Target, the probable Fe(2+)-trafficking protein from Betaproteobacteria: MGKMINCIKLGVESEGLDFPPVPGELGQKILDNVSKEAWQAWLKQQTMIINENRLNLSEEAARKYLRQQMEYYFFAGK

Starting antibody Fv, with heavy and light chains each numbered sequentially: VH: EVQLVESGGGLVQPGGSLRLSCAASEFTFSSYDMSWVRQAPGKGLEWVSVIGKRDWTYYADSVKGRFTISRDSSKNTLYLQMNSLRAEDTAVYYCARGGTDGYLDYWGQGTLVTVSS VL: DIQMTQPPSPLFASVGDRVTITCRASQSVDDYLAWYQQKPGKAPKLLIYKASTLQSGVPSRFSGSGSETEFTLTISSLQPDDFATYYCQQGFTLPATFGQGTKVEIK

Co-folded model of the target and the binder:
Amino acid sequence: MGKMINCIKLGVESEGLDFPPVPGELGQKILDNVSKEAWQAWLKQQTMIINENRLNLSEEAARKYLRQQMEYYFFAGK
Amino acid sequence: EVQLVESGGGLVQPGGSLRLSCAASEFTFSSYDMSWVRQAPGKGLEWVSVIGKRDWTYYADSVKGRFTISRDSSKNTLYLQMNSLRAEDTAVYYCARGGTDGYLDYWGQGTLVTVSS
Amino acid sequence: DIQMTQPPSPLFASVGDRVTITCRASQSVDDYLAWYQQKPGKAPKLLIYKASTLQSGVPSRFSGSGSETEFTLTISSLQPDDFATYYCQQGFTLPATFGQGTKVEIK
Repeated sequence: MGKMINCIKLGVESEGLDFPPVPGELGQKILDNVSKEAWQAWLKQQTMIINENRLNLSEEAARKYLRQQMEYYFFAGK
Repeated sequence: EVQLVESGGGLVQPGGSLRLSCAASEFTFSSYDMSWVRQAPGKGLEWVSVIGKRDWTYYADSVKGRFTISRDSSKNTLYLQMNSLRAEDTAVYYCARGGTDGYLDYWGQGTLVTVSS
Repeated sequence: DIQMTQPPSPLFASVGDRVTITCRASQSVDDYLAWYQQKPGKAPKLLIYKASTLQSGVPSRFSGSGSETEFTLTISSLQPDDFATYYCQQGFTLPATFGQGTKVEIK
């Protein structure tokens, strides 16, 4: 069971993730500020972005674009 | 310079328990992820567990439910509680600094755990 | 889990040789790839992190390259101190995983 955190996306206290979902400082920031529910919603959004833009994840540019989209999704205005 | 010193290894029978310690110095212990990595005699490296700087934990499937990683930042000490030990747990256990950033920058010299009847 | 493969075998080399050690990931690990050196009876030592960044205090004859699934550690001119076992390790997803190791032995 994840620690209760104040979810920056949902605006309410909610159950957080059990461990960082990505490496580095971004992973820690997500662990501290993004709930399990919000993370699952992002995974659905990510799939839509990949399909709609026909992203090839073997390409560095596509992966950088997705990381930028993830950061925007959770932390826009920061 | 960063120093990591493991202790607590020894000979233990199958089904037994053992607690490893890792004394850390020369860095702010609470600011880093810490890992345990093991190496069976003559074999390669196997990651065992990590504790994050916010005290989240993750375990290799081979030890999940039997091993518990913890730390006491007031003593700059990392722990590995090993329960229900099996012969395949026989290894040198290394304490290492790192985890989330994807690499382990400092390692202790290891402590040998032998699980044998 | 992400599997890391180093072609298993002693790699025989002589002092002065250019030595190349490869590592393959079962799926993309971006550049979250580290290389370690280990000598008998000693702990591993970090050489390279983030695929190509040299750890402080490591001789410049060591270099790393690659990304995604294919990575290479290169020793430009092998020295006597470099006979050791080399491990790659991915840190992209938990659990962290190591290659089986490549032992560099005197020819």

None of these binders was made or assayed, so every structure and outcome is a computed prediction.

## Mutant 1: heavy 102, light 32

Arginine in place of heavy Gly102 (CDR-H3) and tryptophan in place of light Tyr32 (CDR-L1) gave a mutant superior to the starting design by the score. Where glycine had made no lasting contact, arginine hydrogen-bonded to the backbone of target Pro20 and Val22 and lay against Pro23. Tryptophan kept tyrosine's contact with target Pro23 and added Gly24. A long hydrogen-bond donor and a broad ring both plausibly suited this proline-rich loop. The mutant became the parent.

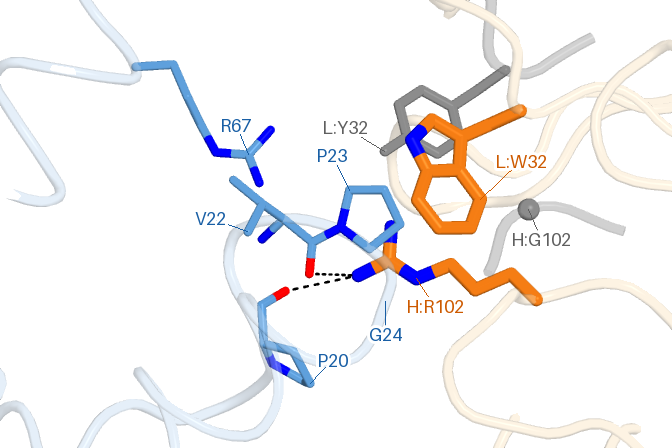
Arginine in place of heavy Gly102 and tryptophan in place of light Tyr32, with old side chains gray, new ones orange, and target Pro20, Val22, Pro23 and Gly24 blue. Only one of the repeated predictions is pictured each time, with dashes for its possible hydrogen bonds; only those that persist from model to model count as bonds in the text.

## Mutant 2: heavy 101, light 92

With threonine in place of heavy Asp101 (CDR-H3) and lysine in place of light Phe92 (CDR-L3), the mutant was inferior by the score. Threonine lost aspartate's faint contact with target Gly24, which light Trp32 also left. Lysine only grazed target Pro23, probably a poor substitute for phenylalanine's nonpolar packing. The parent stood.

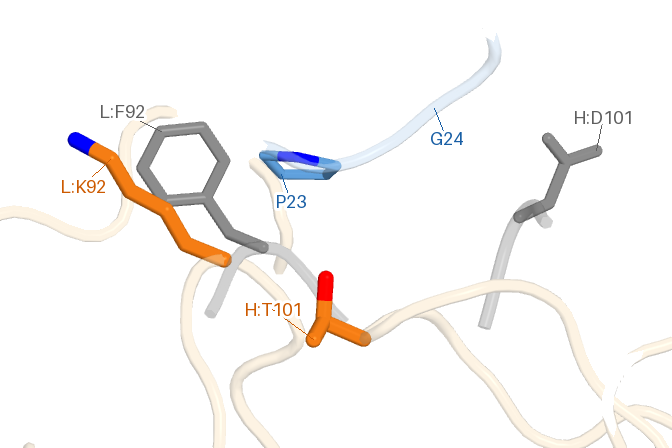
Lysine in place of light Phe92 and threonine in place of heavy Asp101, near target Pro23 and Gly24.

## Mutant 3: heavy 100, light 32

Tyrosine in place of heavy Thr100 (CDR-H3), paired with threonine in place of light Trp32, was inferior by the score. Tyrosine preserved the packing and backbone hydrogen bond with target Gly24. The small threonine lost tryptophan's contacts with target Pro23 and Gly24, and light Phe92 also came off that proline, making the light edit the likelier cause. Neither was kept.

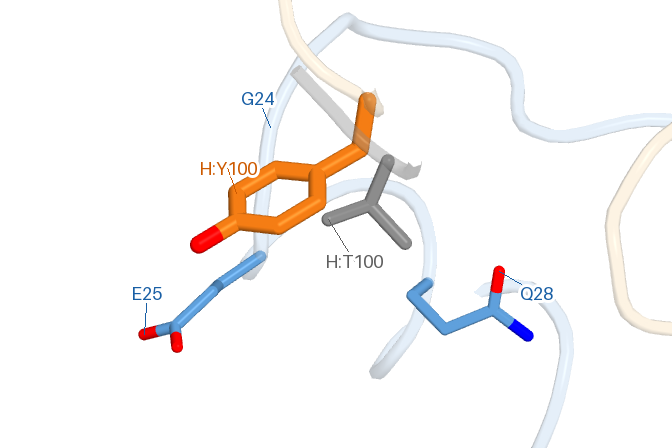
Tyrosine in place of heavy Thr100, with target Gly24, Glu25 and Gln28.

## Mutant 4: heavy 56 and 57

Leucine in place of heavy Trp56 and tyrosine in place of heavy Thr57, both in CDR-H2, left the mutant far inferior by the score. Tryptophan had covered target Phe19, Pro20 and Leu31, while threonine had no regular partner. The mutant could not be placed reliably on the target, so poorer coverage of that hydrophobic patch was only a possible explanation. Both edits were dropped.

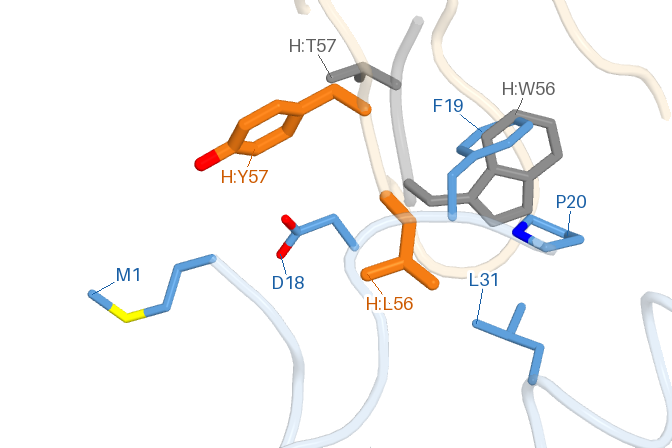
Leucine in place of heavy Trp56 and tyrosine in place of heavy Thr57, with target Phe19, Pro20 and Leu31.

## Mutant 5: heavy 58 and 100

Aspartate in place of heavy Tyr58 (CDR-H2) with proline in place of heavy Thr100 was far inferior by the score. The contacts did not explain this: aspartate still met target Phe19, and proline retained the packing and backbone bond with target Gly24. A charge beside a nonpolar ring, or a constrained CDR-H3, may have been costly. The parent remained.

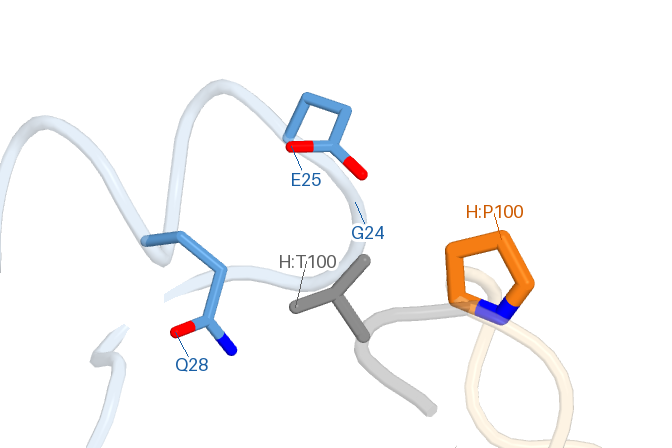
Proline in place of heavy Thr100, beside target Gly24, Glu25 and Gln28.

## Mutant 6: heavy 54, light 28 and 32

This mutant carried tyrosine in place of heavy Arg54 (CDR-H2), glutamate in place of light Ser28 (CDR-L1) and glutamine in place of light Trp32, and was inferior by the score. Arginine's salt bridge to target Asp32 gave way to glancing contacts with Gln28 and Asp32. Serine had brushed target Arg63, whereas glutamate rested on target Ser58. Glutamine held target Pro23 but not Gly24. The missing bridge and ring could both have mattered, and the edits were discarded.

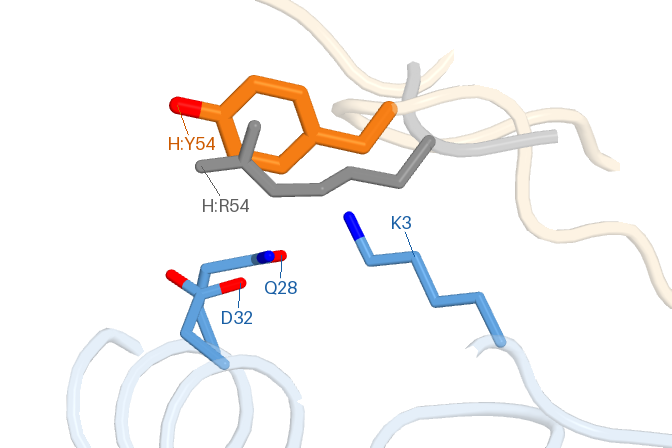
Tyrosine in place of heavy Arg54, with target Lys3, Gln28 and Asp32.

## Mutant 7: heavy 100 and 102

Serine in place of heavy Thr100 and tyrosine in place of heavy Arg102 proved inferior by the score. Serine kept the interactions with target Gly24 and added Gln28. Tyrosine still lay against target Pro23 but lacked arginine's bonds to the Pro20 and Val22 backbone, suggesting that packing alone was insufficient there. The parent was retained.

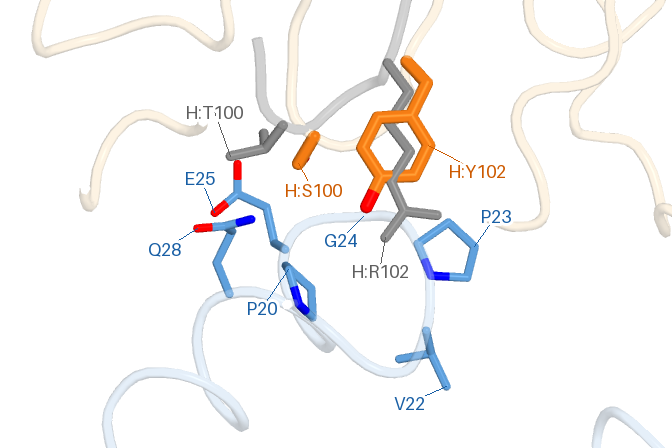
Serine in place of heavy Thr100 and tyrosine in place of heavy Arg102, with target Pro20, Val22, Pro23, Gly24 and Gln28.

## Mutant 8: heavy 54 and 56

With lysine in place of heavy Arg54 and tyrosine in place of heavy Trp56, the design was inferior by the score. Lysine settled against target Gln28 without bridging to Asp32, so positive charge alone apparently did not replace arginine. Tyrosine still covered target Phe19, Pro20 and Leu31. Elsewhere, heavy Arg102 lost its bond to target Val22, and light Trp32 left target Gly24. Neither edit went forward.

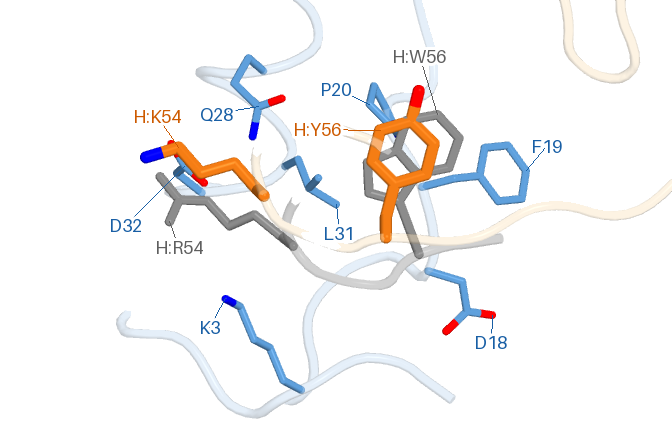
Tyrosine in place of heavy Trp56 and lysine in place of heavy Arg54, with target Phe19, Pro20, Gln28, Leu31 and Asp32.

## Mutant 9: heavy 58 and 100

Isoleucine in place of both heavy Tyr58 and heavy Thr100 was inferior by the score. Heavy Ile58 still touched target Phe19, while heavy Ile100 kept the interactions with target Gly24 and added Glu25 and Gln28. The contacts offered no clear cause, though target Phe19 may have favored an aromatic neighbor. The parent stayed.

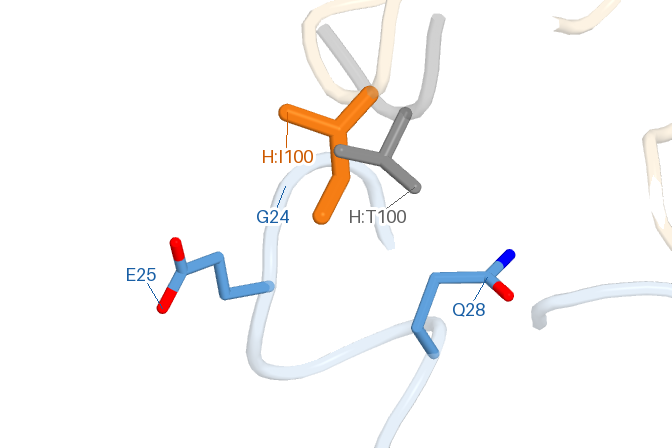
Isoleucine in place of heavy Thr100, near target Gly24, Glu25 and Gln28.

## Mutant 10: light 28 and 92

Lysine in place of light Ser28 and leucine in place of light Phe92 came out about level with the parent by the score. Lysine exchanged serine's marginal contact with target Arg63 for packing against Ser58, and light Trp32 slipped off target Gly24. Leucine stayed on target Pro23, hinting that a nonaromatic hydrophobe could serve there. The edits were not adopted.

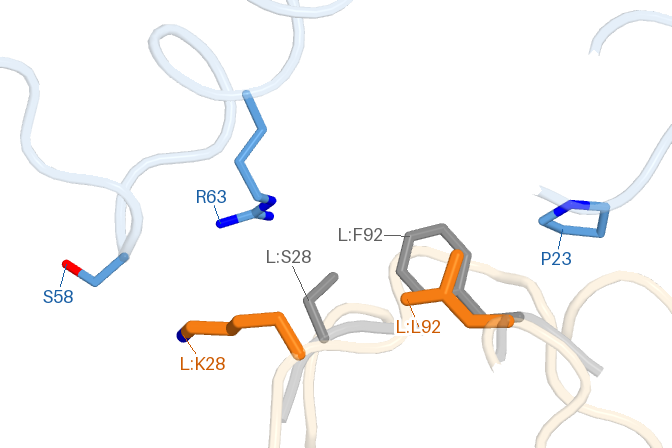
Lysine in place of light Ser28 and leucine in place of light Phe92, with target Pro23, Ser58 and Arg63.

## Mutant 11: heavy 54, 58 and 100

Methionine in place of heavy Arg54, arginine in place of heavy Tyr58 and alanine in place of heavy Thr100 produced a mutant far inferior by the score. The old residues had engaged target Asp32, Phe19 and Gly24, respectively. Methionine could not supply the salt bridge, but without a dependable model of the complex, the cause stayed uncertain. The parent was kept.

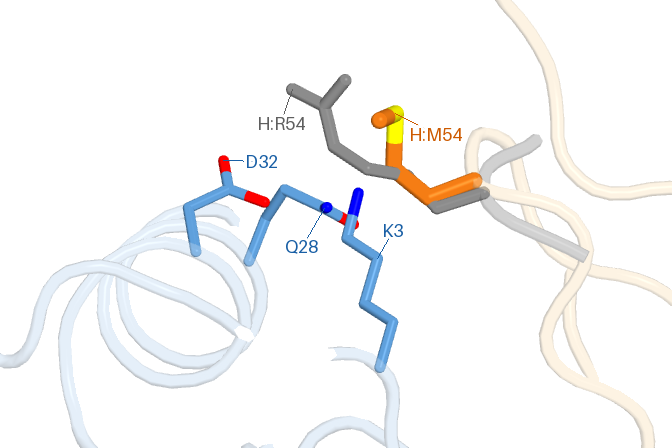
Methionine in place of heavy Arg54, with target Lys3, Gln28 and Asp32.

## Mutant 12: heavy 53, light 53

Asparagine in place of both heavy Lys53 (CDR-H2) and light Thr53 (CDR-L2) was superior by the score. The heavy asparagine only skimmed target Gln28, where lysine had packed, and the light position had no persistent contact before or after. Heavy Arg54 gained packing against target Leu31, so the benefit may have been indirect. This mutant became the parent.

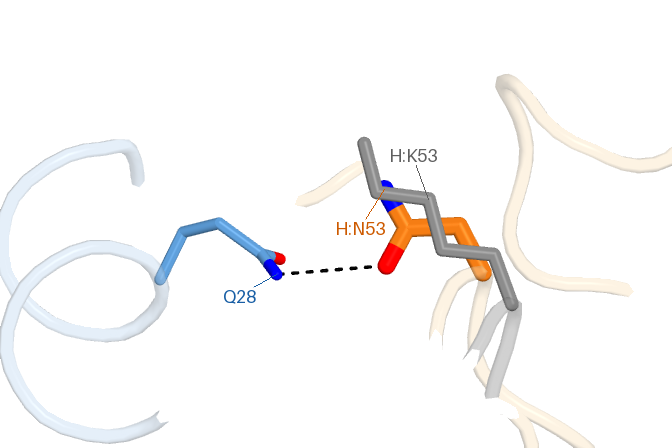
Asparagine in place of heavy Lys53, beside target Gln28.

## Mutant 13: heavy 101 and 102

Glutamine in place of heavy Asp101 and lysine in place of heavy Arg102 made the design far inferior by the score. Aspartate had only grazed target Gly24. Glutamine took over arginine's contacts with the target Pro20 backbone and Pro23, leaving lysine without a stable partner. Heavy Arg54 lost its packing against target Leu31, as did heavy Thr100 against target Gly24, suggesting a wider disturbance. Both edits were dropped.

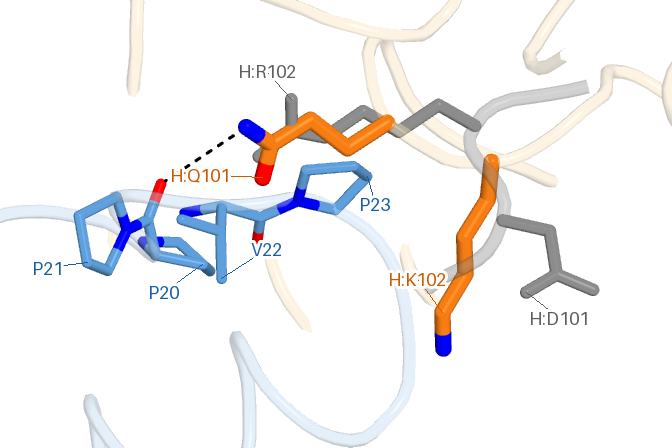
Glutamine in place of heavy Asp101 and lysine in place of heavy Arg102, with the old binder overlaid on the new pose near target Pro20 through Pro23.

## Mutant 14: heavy 54 and 58, light 91

Glutamate in place of heavy Arg54, serine in place of heavy Tyr58 and alanine in place of light Gly91 (CDR-L3) were together far inferior by the score. Arginine had touched target Gln28 and Leu31 and bridged to Asp32. Glutamate instead bridged to target Lys3 but sat near Asp32, probably repelling it. Serine still met target Phe19, and alanine, like glycine, scarcely reached target Pro23. Light Phe92 left that proline, while light Glu68 lost a like-charge approach to target Glu60. The parent stood.

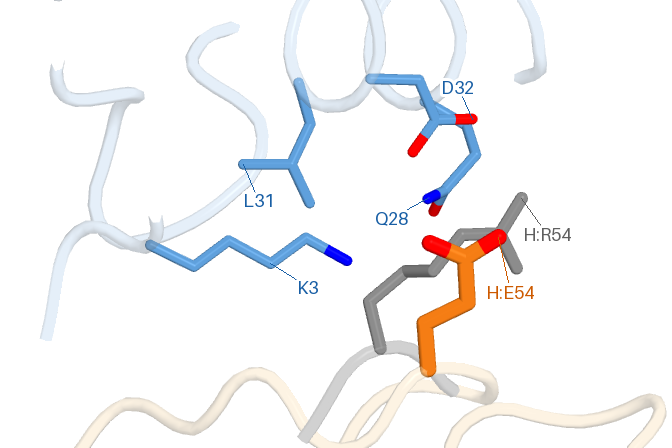
Glutamate in place of heavy Arg54, with target Lys3, Gln28, Leu31 and Asp32.

## Mutant 15: heavy 56 and 58, light 28

With phenylalanine in place of heavy Trp56 and arginine in place of both heavy Tyr58 and light Ser28, the mutant was far inferior by the score. The parent's two rings had covered the patch around target Phe19, and its serine had hydrogen-bonded to target Arg63. No trustworthy arrangement emerged, so reduced hydrophobic coverage and repulsion from target Arg63 remained conjectures. No edit was kept.

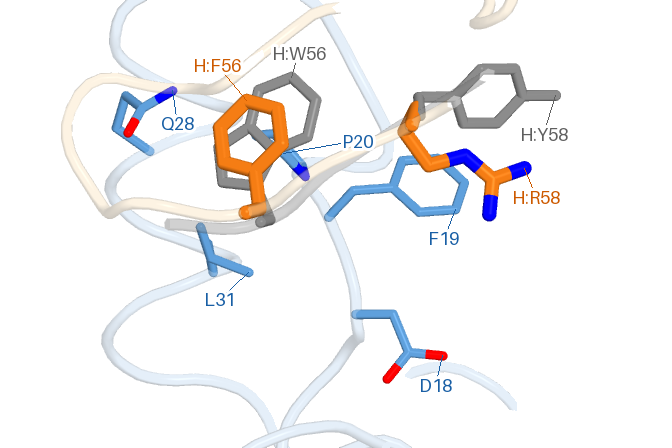
Phenylalanine in place of heavy Trp56 and arginine in place of heavy Tyr58, with target Phe19, Pro20 and Leu31.

## Mutant 16: heavy 29 and 100, light 96

Valine in place of heavy Phe29 (CDR-H1), with isoleucine in place of both heavy Thr100 and light Ala96 (CDR-L3), was superior by the score. Heavy Ile100 kept the backbone bond to target Gly24 and the packing against Gly24 and Gln28, and added Glu25. The other two positions had no consistent target contact before or after. The broader packing may have helped, but heavy Ile100 also appeared in the inferior mutant 9 and could not be credited alone. All three edits were kept.

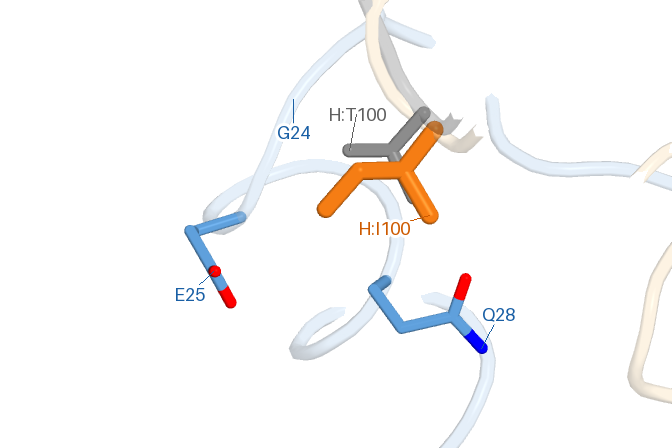
Isoleucine in place of heavy Thr100, with target Gly24, Glu25 and Gln28.

## What the predictions favored

Mutant 16, which also carried the edits of mutants 1 and 12, was the best overall. It was far superior to the start by the score, and its interface was modelled with moderate confidence.

Final design: VH: EVQLVESGGGLVQPGGSLRLSCAASEFTVSSYDMSWVRQAPGKGLEWVSVIGNRDWTYYADSVKGRFTISRDSSKNTLYLQMNSLRAEDTAVYYCARGGIDRYLDYWGQGTLVTVSS VL: DIQMTQPPSPLFASVGDRVTITCRASQSVDDWLAWYQQKPGKAPKLLIYKASNLQSGVPSRFSGSGSETEFTLTISSLQPDDFATYYCQQGFTLPITFGQGTKVEIK

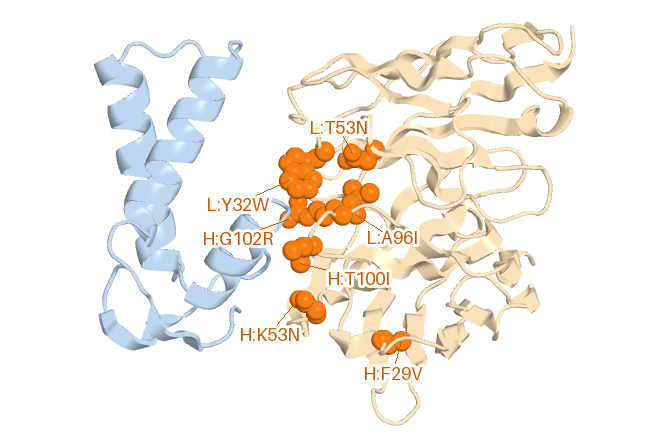
The final complex, with the target pale blue, the binder pale orange, and side chains that differ from the start as orange spheres.

Because every mutant combined edits, preferences at single positions remained inferences. Chiefly, the predictions favored nonpolar coverage of the target loop from Phe19 to Gly24. Heavy Trp56, heavy Tyr58 and light Leu94 met target Phe19, while a broad ring at light 32 and phenylalanine, or perhaps leucine, at light 92 covered target Pro23. Arginine at heavy 102 hydrogen-bonded to the loop's backbone. Heavy 100 bonded through its own backbone and accommodated isoleucine.

Salt bridges to the target's helices flanked this core. Heavy Arg54 paired with target Asp32, and light Asp30 and the light framework's Glu68, neither ever edited, paired with target Arg63.

The predictions argued against replacing heavy Arg54 or Arg102, even with lysine, shrinking either interface tryptophan, or putting lysine at light 92. Every mutant lacking heavy Tyr58 was also inferior by the score, and far inferior when a charged or small polar residue took its place.